The surface that this binder covered lay toward the C-terminal end of the ATP-grasp domain of glutathione synthetase from Prochlorococcus marinus subsp. pastoris. It combined hydrophobic side chains from helices, loops and a strand with a scattering of charged residues.

Target sequence: KLGALRYSHLMAPTIVASKVKDLINFAQINHDVVVKPLGGKGGQGVIRLTKDSPGIKAMIELITSQEQLPVMMQKFIPEVKEGDKRIIIVNGEPIGSINRIPQGGDFRSNLAMGGKAEKTNLTAKEKKICTELSQHFKDEGLFFVGIDVINEMLSEINVTSPTGLREIETLSNKSVSDKVIEKLL

Starting minibinder, 70 residues: MSEEEKIELLERLMALQEKAMKEYGLTFREAEELIRAALKEYMKGNIESFEELDEFAEELFEEFERRNRR

Predicted complex (target, then binder):
């Protein structure tokens, strides 16, 4: 997750901090934010806050364990209601994508949380994001990567699972895995 | 191969690439070359299981590390 900060120009405004003062200032500037845990703590602990949320200081203190643990805070992208696109990138080349639509008023769109997959294509801006990330993925040995894009802004880089590959194959009626294997041989 | 087998193969290659670079200190290209060699042996049928694939790839990483460690 921290590796994505070097590409902050591709993302909605983002900060990594532990101090309440810094996080509240970020929320004041950006008005509507999401807070995400770092590392292996509870992967789905994403919380949405606004600059005027009652008890925002106490919530930030809780999330950071009294300023002991850094968290990632990003400007909320309301267009997530229209989808969070997962793009699968192999050896720096985008191979397939799905759009994940959040369900039931929940802003979280990942498929494990009840989001629904739909077929999608890459926009020119999304292709540019993939191109810009290509060298980084190659340099780090991340030849199979999923990235998340909302409203043509990078939201996350995922290197630990090919989440979405099965859904891409199902929705496209084509084997994306054959293409990946071919590129590796 | 079934689609499930292809997906599992890719998951294992991904884990092996990360292991090669993070645990054995290989560069991206070094790891890619060794993993491609293991994949070719798997596709030829000379490696018959994913467990055997993992073992074969790790032997290549260990050998590479031994020859290049200072």
């Amino acid at each position: 997750k921290l590796g994505a900060l070097r590409y902050s120009h591709l993302m909605a405004p983002t900060i990594v901090a532990s101090k309440v003062k810094d996080l509240i200032n970020f929320a004041q500037i950006n008005h509507d934010v999401v807070v995400k845990p770092l590392g292996g703590k509870g992967g789905q602990g994403v919380i949405r806050l606004t600059k005027d949320s009652p008890g925002i200081k106490a919530m930030i203190e809780l999330i950071t364990s009294q300023e002991q643990l850094p968290v990632m805070m990003q400007k909320f992208i309301p267009e997530v209601k229209e989808g969070d696109k997962r793009i699968i990138i192999v050896n720096g080349e985008p191979i397939g994508s799905i759009n994940r639509i959040p369900q039931g008023g929940d802003f979280r769109s990942n498929l494990a949380m009840g989001g629904k997959a739909e077929k999608t294509n890459l926009t020119a801006k999304e292709k540019k994001i993939c191109t810009e990330l290509s060298q980084h993925f190659k340099d780090e040995g991340l030849f199979f990567v999923g990235i998340d894009v909302i409203n043509e802004m990078l939201s996350e880089i995922n290197v630990t699972s090919p989440t979405g590959l099965r859904e891409i194959e199902t929705l496209s009626n084509k084997s994306v895995s054959d293409k990946v294997i071919e590129k590796l041989l | 191969m079934s689609e499930e087998e292809k997906i599992e193969l890719l998951e294992r290659l991904m884990a092996l690439q990360e292991k090669a670079m993070k645990e054995y200190g290989l560069t991206f290209r070094e790891a890619e070359e060794l993993i491609r060699a293991a994949l070719k042996e798997y596709m030829k049928g000379n490696i018959e299981s994913f467990e055997e694939l993992d073992e074969f790839a790790e032997e290549l990483f260990e050998e590479f590390e031994r020859r290049n460690r200072r």

The binder's first helix ran from the target's charged Arg166 and Asp178, past Val180 and Ile181, to Phe144. Its second helix reached the target's Phe143, Leu184 and Leu185. Every structure described here, and every gain, loss or tie, was a computational estimate rather than a measurement.

## Candidate 1: I7F

Under I7F, the binder's predicted affinity hardly moved. Ile7, in the first helix, had rested against the target's Arg166, whereas the larger phenylalanine met Leu165 instead. Binder Leu9 also reached target Ile181. The ring seemed to have traded one partner for another, and the starting design remained the running best.

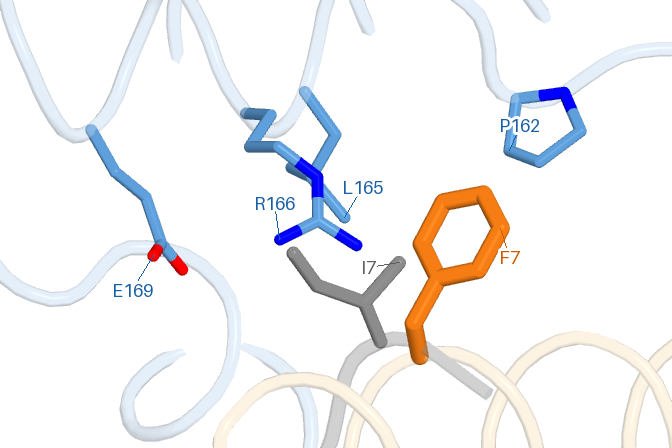
I7F is shown near Pro162, Leu165, Arg166 and Glu169, with the old side chain gray, the new one orange and target residues blue. These views use one predicted model apiece and draw its polar contacts as dashes; only those that persist from model to model count as bonds in the text.

## Candidate 2: K6H

The K6H variant underperformed the running best in predicted binding. Lys6 had lain along the target's Ser177, Asp178 and Ile181, forming a salt bridge with Asp178. The variant could not be placed reliably, so its contacts were unknown. Histidine, shorter and mostly uncharged, was probably a poor partner for the aspartate. Lys6 stayed.

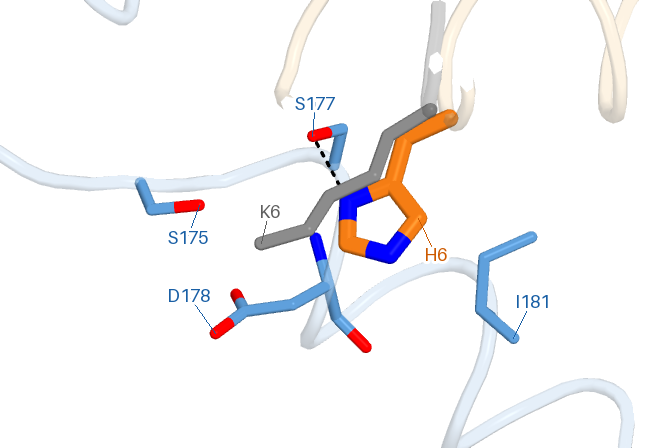
K6H is shown with the target's Ser175, Ser177, Asp178 and Ile181.

## Candidate 3: L39F

With L39F, computed target engagement was comparable to that of the running best. Leu39, in the second helix, had touched the target's Leu184 and Leu185, and phenylalanine extended this to Ile181. Elsewhere, binder Glu11 gained a salt bridge to target Arg166, but binder Gln17 left Phe143 and Met21 left Glu140 and Gly141. Gains and losses may have cancelled, and the replacement was set aside.

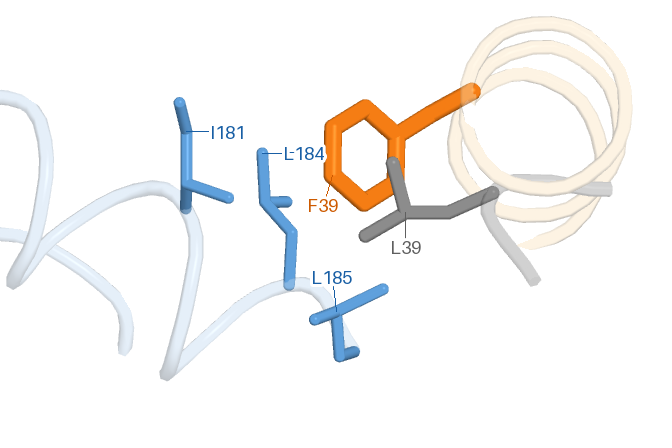
L39F is shown beside the target's Ile181, Leu184 and Leu185.

## Candidate 4: F28R + K40Y

Were F28R + K40Y adopted, the target was expected to be held about equally tightly. Phe28, in the second helix, had contacted the target's Lys138, Gly141 and Phe143. Arginine lay instead against Leu142 and Val159, hydrogen-bonding to the Val159 backbone. Tyr40, like the lysine before it, only grazed target Leu185. The rearrangement brought no evident advantage, and neither replacement was kept.

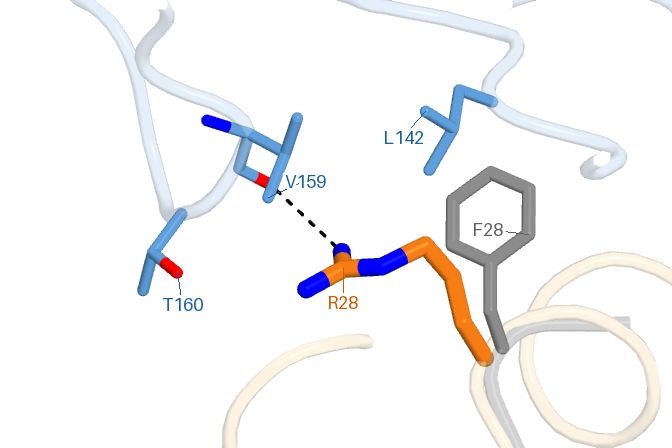
F28R is shown near the target's Leu142, Val159 and Thr160, with the old binder superposed on the new pose.

## Candidate 5: L39M

With L39M installed, the design was predicted to be an inferior binder. The model gave no dependable placement, leaving the fate of the contacts with target Leu184 and Leu185 uncertain. Flexible methionine may have suited this patch less well than leucine, which was retained.

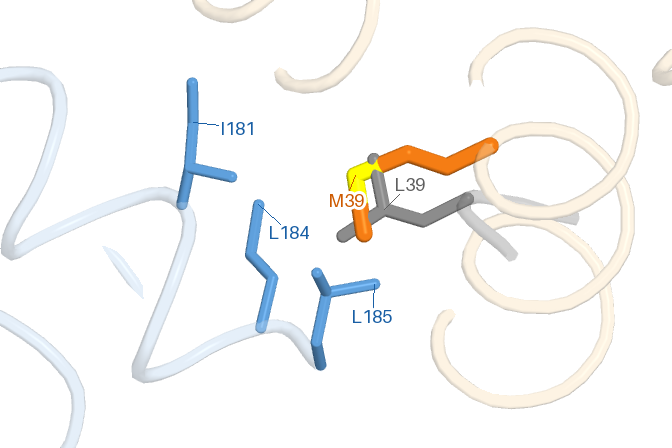
L39M is shown with the target's Ile181, Leu184 and Leu185.

## Candidate 6: E11D + F28H

The binder was altered by E11D + F28H, and its modelled grip tightened. Glu11 had leaned on the target's Pro162, while the shorter aspartate formed a salt bridge with Arg166. His28 left the phenylalanine's partners for target Leu142 and Val159. Binder Arg29 also gained a hydrogen bond to the target's Asp139 backbone, and Glu32 met Phe143.

Candidate 4 had shown a similar salt bridge and shift at position 28 without benefit, so these features alone did not explain the gain. Neither replacement could be credited separately, and both entered the running best.

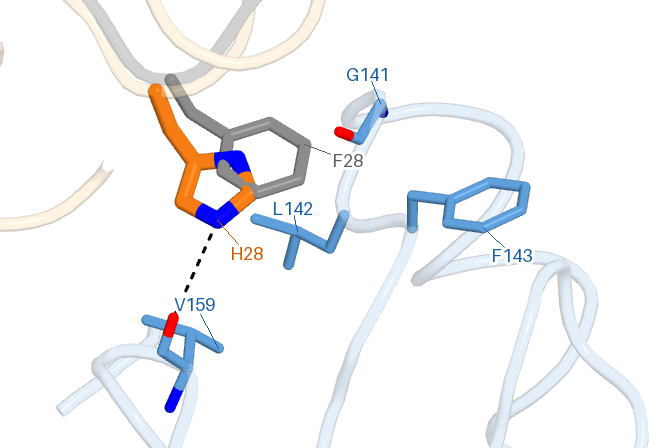
F28H is shown among the target's Gly141, Leu142, Phe143 and Val159, with the old binder superposed on the new pose.

## Candidate 7: I7F

Under I7F, now on the updated binder, predicted affinity moved upward. Ile7 had by then been touching the target's Arg166 and Glu169. Phenylalanine kept both and added Leu165 and Ser177. An aromatic ring can lie against the aliphatic stems of charged residues as well as against leucine. Here it extended the contact instead of relocating it, which plausibly explained the difference from candidate 1. Phe7 was carried forward.

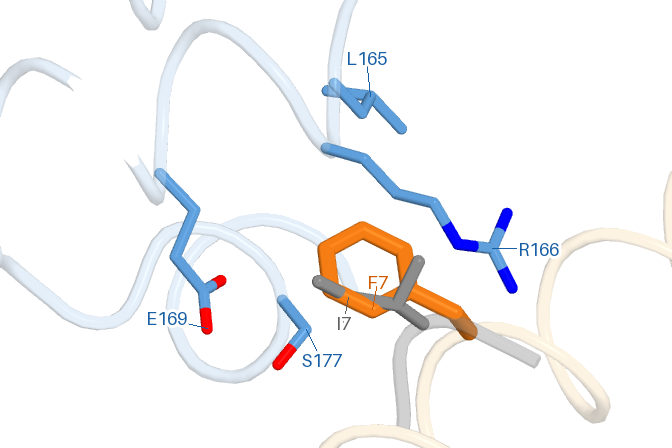
I7F is shown among the target's Leu165, Arg166, Glu169 and Ser177.

## Candidate 8: K6R + R29Q

The K6R + R29Q variant fell short of the running best in computed binding. Arg6 preserved the lysine's contacts, adding a salt bridge to target Glu169 and hydrogen bonds to Ser175 and Ser177. Binder Glu3, however, lost its bonds to those serines. Gln29 kept the bond to the target's Asp139 backbone and also touched Glu140 and Gly141.

Arg6 may merely have displaced Glu3, while Gln29 removed a positive charge near acidic target residues. The cause could not be isolated, and both were dropped.

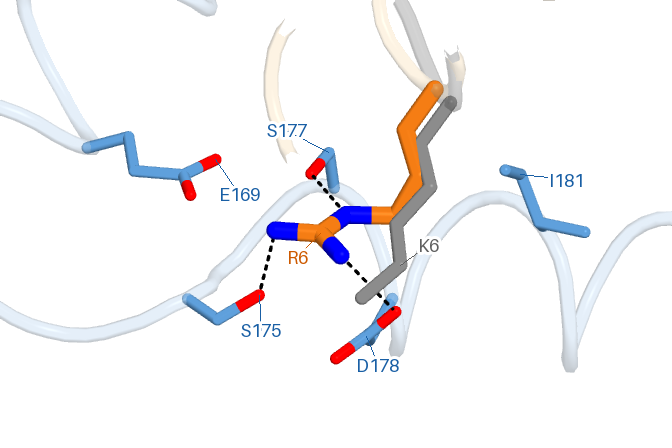
K6R is shown with the target's Glu169, Ser175, Ser177, Asp178 and Ile181.

## Candidate 9: E32A

With E32A, predicted engagement improved on the running best. Glutamate and alanine at this second-helix position both touched the target's Phe143. Binder Leu9 gained target Ile181, while Arg36 lost its packing against Leu184. Alanine favors helices and avoids pressing a carboxylate against a hydrophobic ring, either of which could have helped. It was kept.

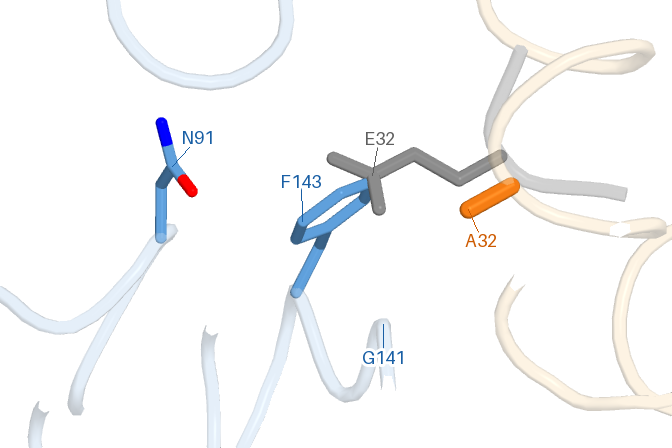
E32A is shown near the target's Asn91, Gly141 and Phe143.

## Candidate 10: E18F + L39M

Were E18F + L39M adopted, the target was expected to be held more weakly. Glu18, in the first helix, had brushed the target's Thr160 and Ser161, and phenylalanine settled against Thr160. Met39 retained Leu184 and Leu185, but binder Leu9 lost Ile181. Methionine had already fared poorly alone, making it a suspect without clearing Phe18. Neither was kept.

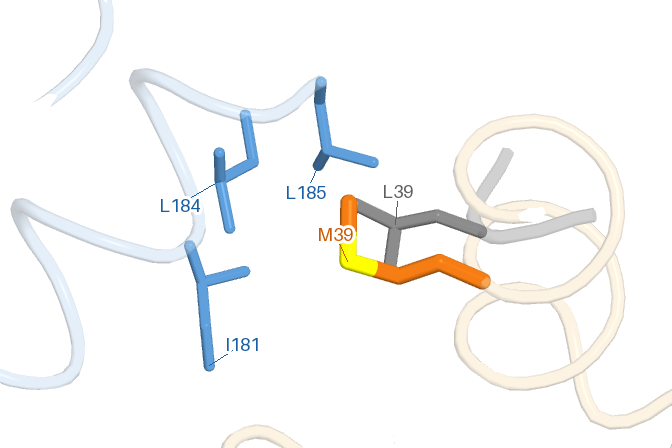
L39M is shown next to the target's Ile181, Leu184 and Leu185.

## Candidate 11: E8K + L39V

With E8K + L39V installed, the design was modelled as a poorer binder. Glu8 had lain at the fringe of the target's Arg166, whereas lysine made no lasting contact. Val39 still reached Leu184 and Leu185, but binder Leu10 lost Ile181 and Ala32 lost Phe143. Repulsion from the arginine or valine's smaller bulk might have been responsible. The running best stood.

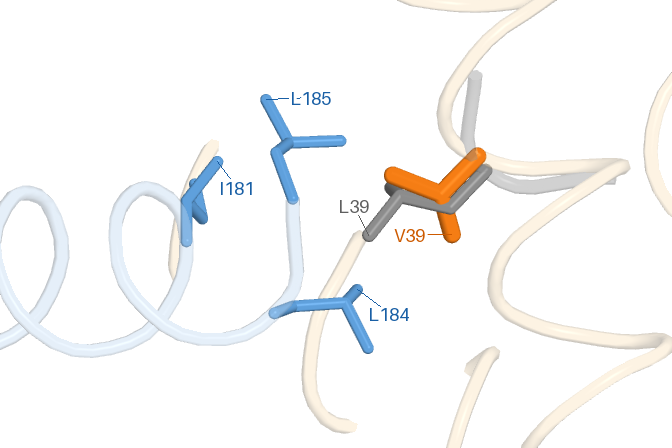
L39V is shown beside the target's Ile181, Leu184 and Leu185.

## Candidate 12: L10I

The binder was altered by L10I, and its computed grip became firmer. Leu10, in the first helix, had contacted the target's Val180 and Ile181. Isoleucine added Phe144 and Ser177, while binder Leu13 reached Phe144 and Glu18 reached Thr160. Since the two side chains are isomers, the gain probably came from a shape better matched to this largely hydrophobic patch. Ile10 was adopted.

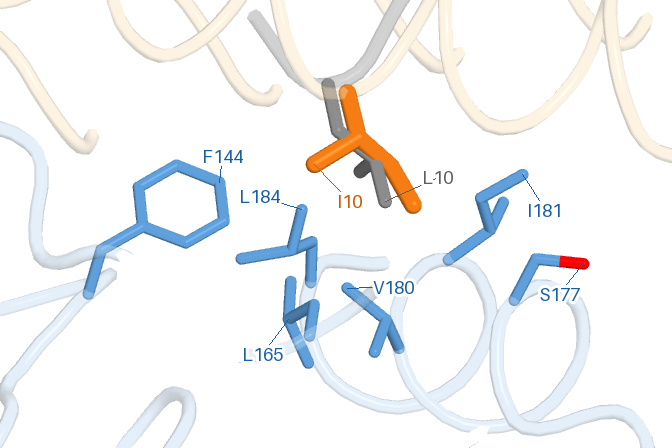
L10I is shown among the target's Phe144, Leu165, Ser177, Val180, Ile181 and Leu184.

## Candidate 13: Q17E + L39F

Under Q17E + L39F, predicted affinity rose. Position 17 only skimmed the target's Phe143 and Phe144, before and after. Phe39 again added Ile181 to the leucine's partners, Leu184 and Leu185. Binder Leu13 gained Leu184 and Met14 gained Pro162, although Leu9 lost Ile181 and Glu3 lost its bond to Ser175.

Broader hydrophobic coverage was a plausible cause, but L39F alone had been neutral earlier, so Glu17 or the intervening replacements may have mattered. Both were carried forward.

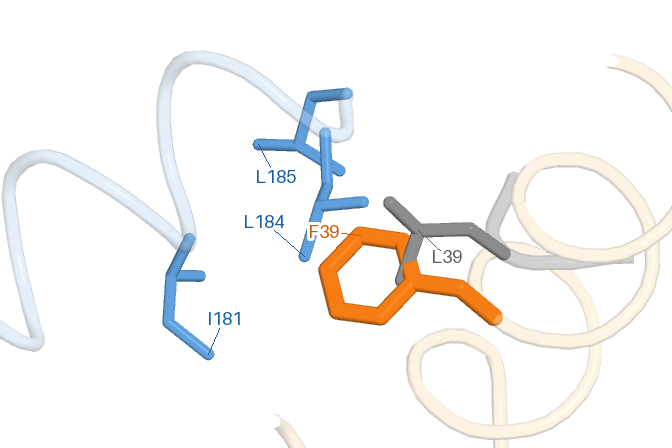
L39F is shown with the target's Ile181, Leu184 and Leu185.

## Candidate 14: L13G + I35L

The L13G + I35L variant underperformed the running best by a wide margin in predicted binding. Leu13 had rested on the target's Leu184, and Ile35 had grazed Phe144. Neither new residue maintained contact. Binder Arg36 also lost Phe143 and its bond to the Lys183 backbone, despite some new packing elsewhere. Glycine removes a side chain and destabilizes helices, making it the likelier cause, though it was not tested alone. Both were rejected.

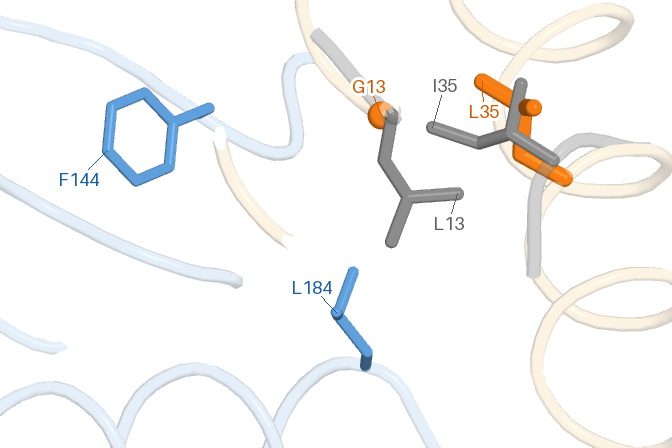
L13G + I35L is shown near the target's Phe144 and Leu184.

## Candidate 15: H28Y

With H28Y, modelled engagement was much like that of the running best. Tyrosine touched the target's Leu142 and Val159, as histidine had, and binder Ala32 regained Phe143. The site seemed to tolerate either ring, and His28 stayed.

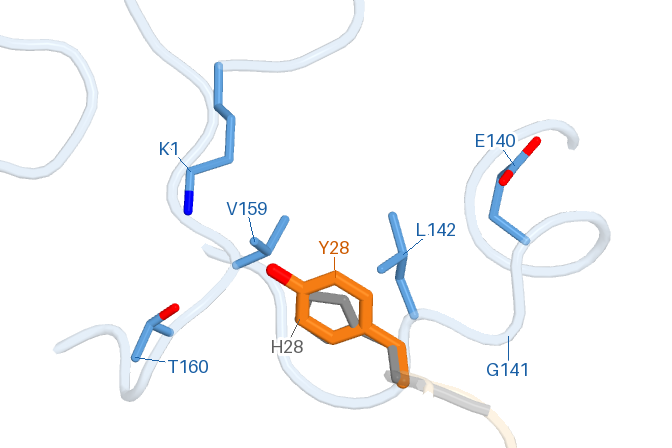
H28Y is shown with the target's Lys1, Glu140, Gly141, Leu142, Val159 and Thr160.

## What the target favored

The best design overall was candidate 13, carrying I7F + L10I + E11D + Q17E + F28H + E32A + L39F. It was predicted to bind far better than the start, with a confidently modelled interface.

Final sequence: MSEEEKFELIDRLMALEEKAMKEYGLTHREAAELIRAAFKEYMKGNIESFEELDEFAEELFEEFERRNRR

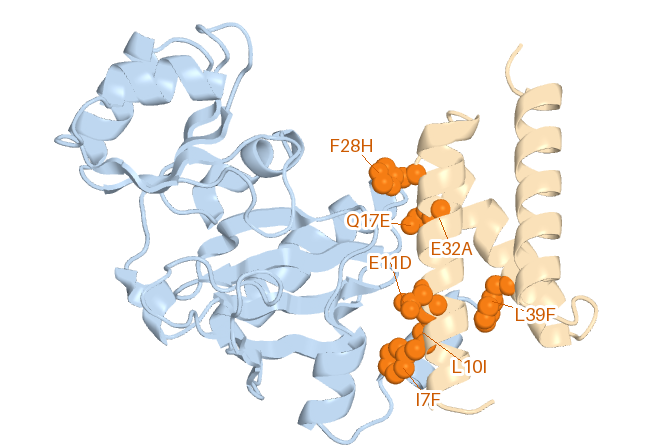
The final complex is shown with the target pale blue, the binder pale orange and side chains that differ from the start as orange spheres.

The predictions favored a well-fitted hydrophobic center. Binder Ile10 lay against target Ser177 and Val180, Leu13 against Leu184, and Met14 against Phe144 and Pro162. Phenylalanine suited position 7, over target Leu165 and Arg166, and position 39, over Ile181, Leu184 and Leu185, though each featured in a gain only alongside other replacements. Small, uncharged alanine was preferred to glutamate at position 32, near target Phe143.

Around this center, the models favored complementary charges, with binder Lys6 facing Asp178 and Asp11 facing Arg166. Binder Arg29 and Arg36 bonded to the target's backbone, and position 28 accepted histidine or tyrosine against Leu142 and Val159.

The predictions argued against histidine at binder position 6 and methionine at 39. With less certainty, because they were tried only in pairs, they also disfavored glycine at 13, valine at 39, lysine at 8, and Arg6 combined with Gln29.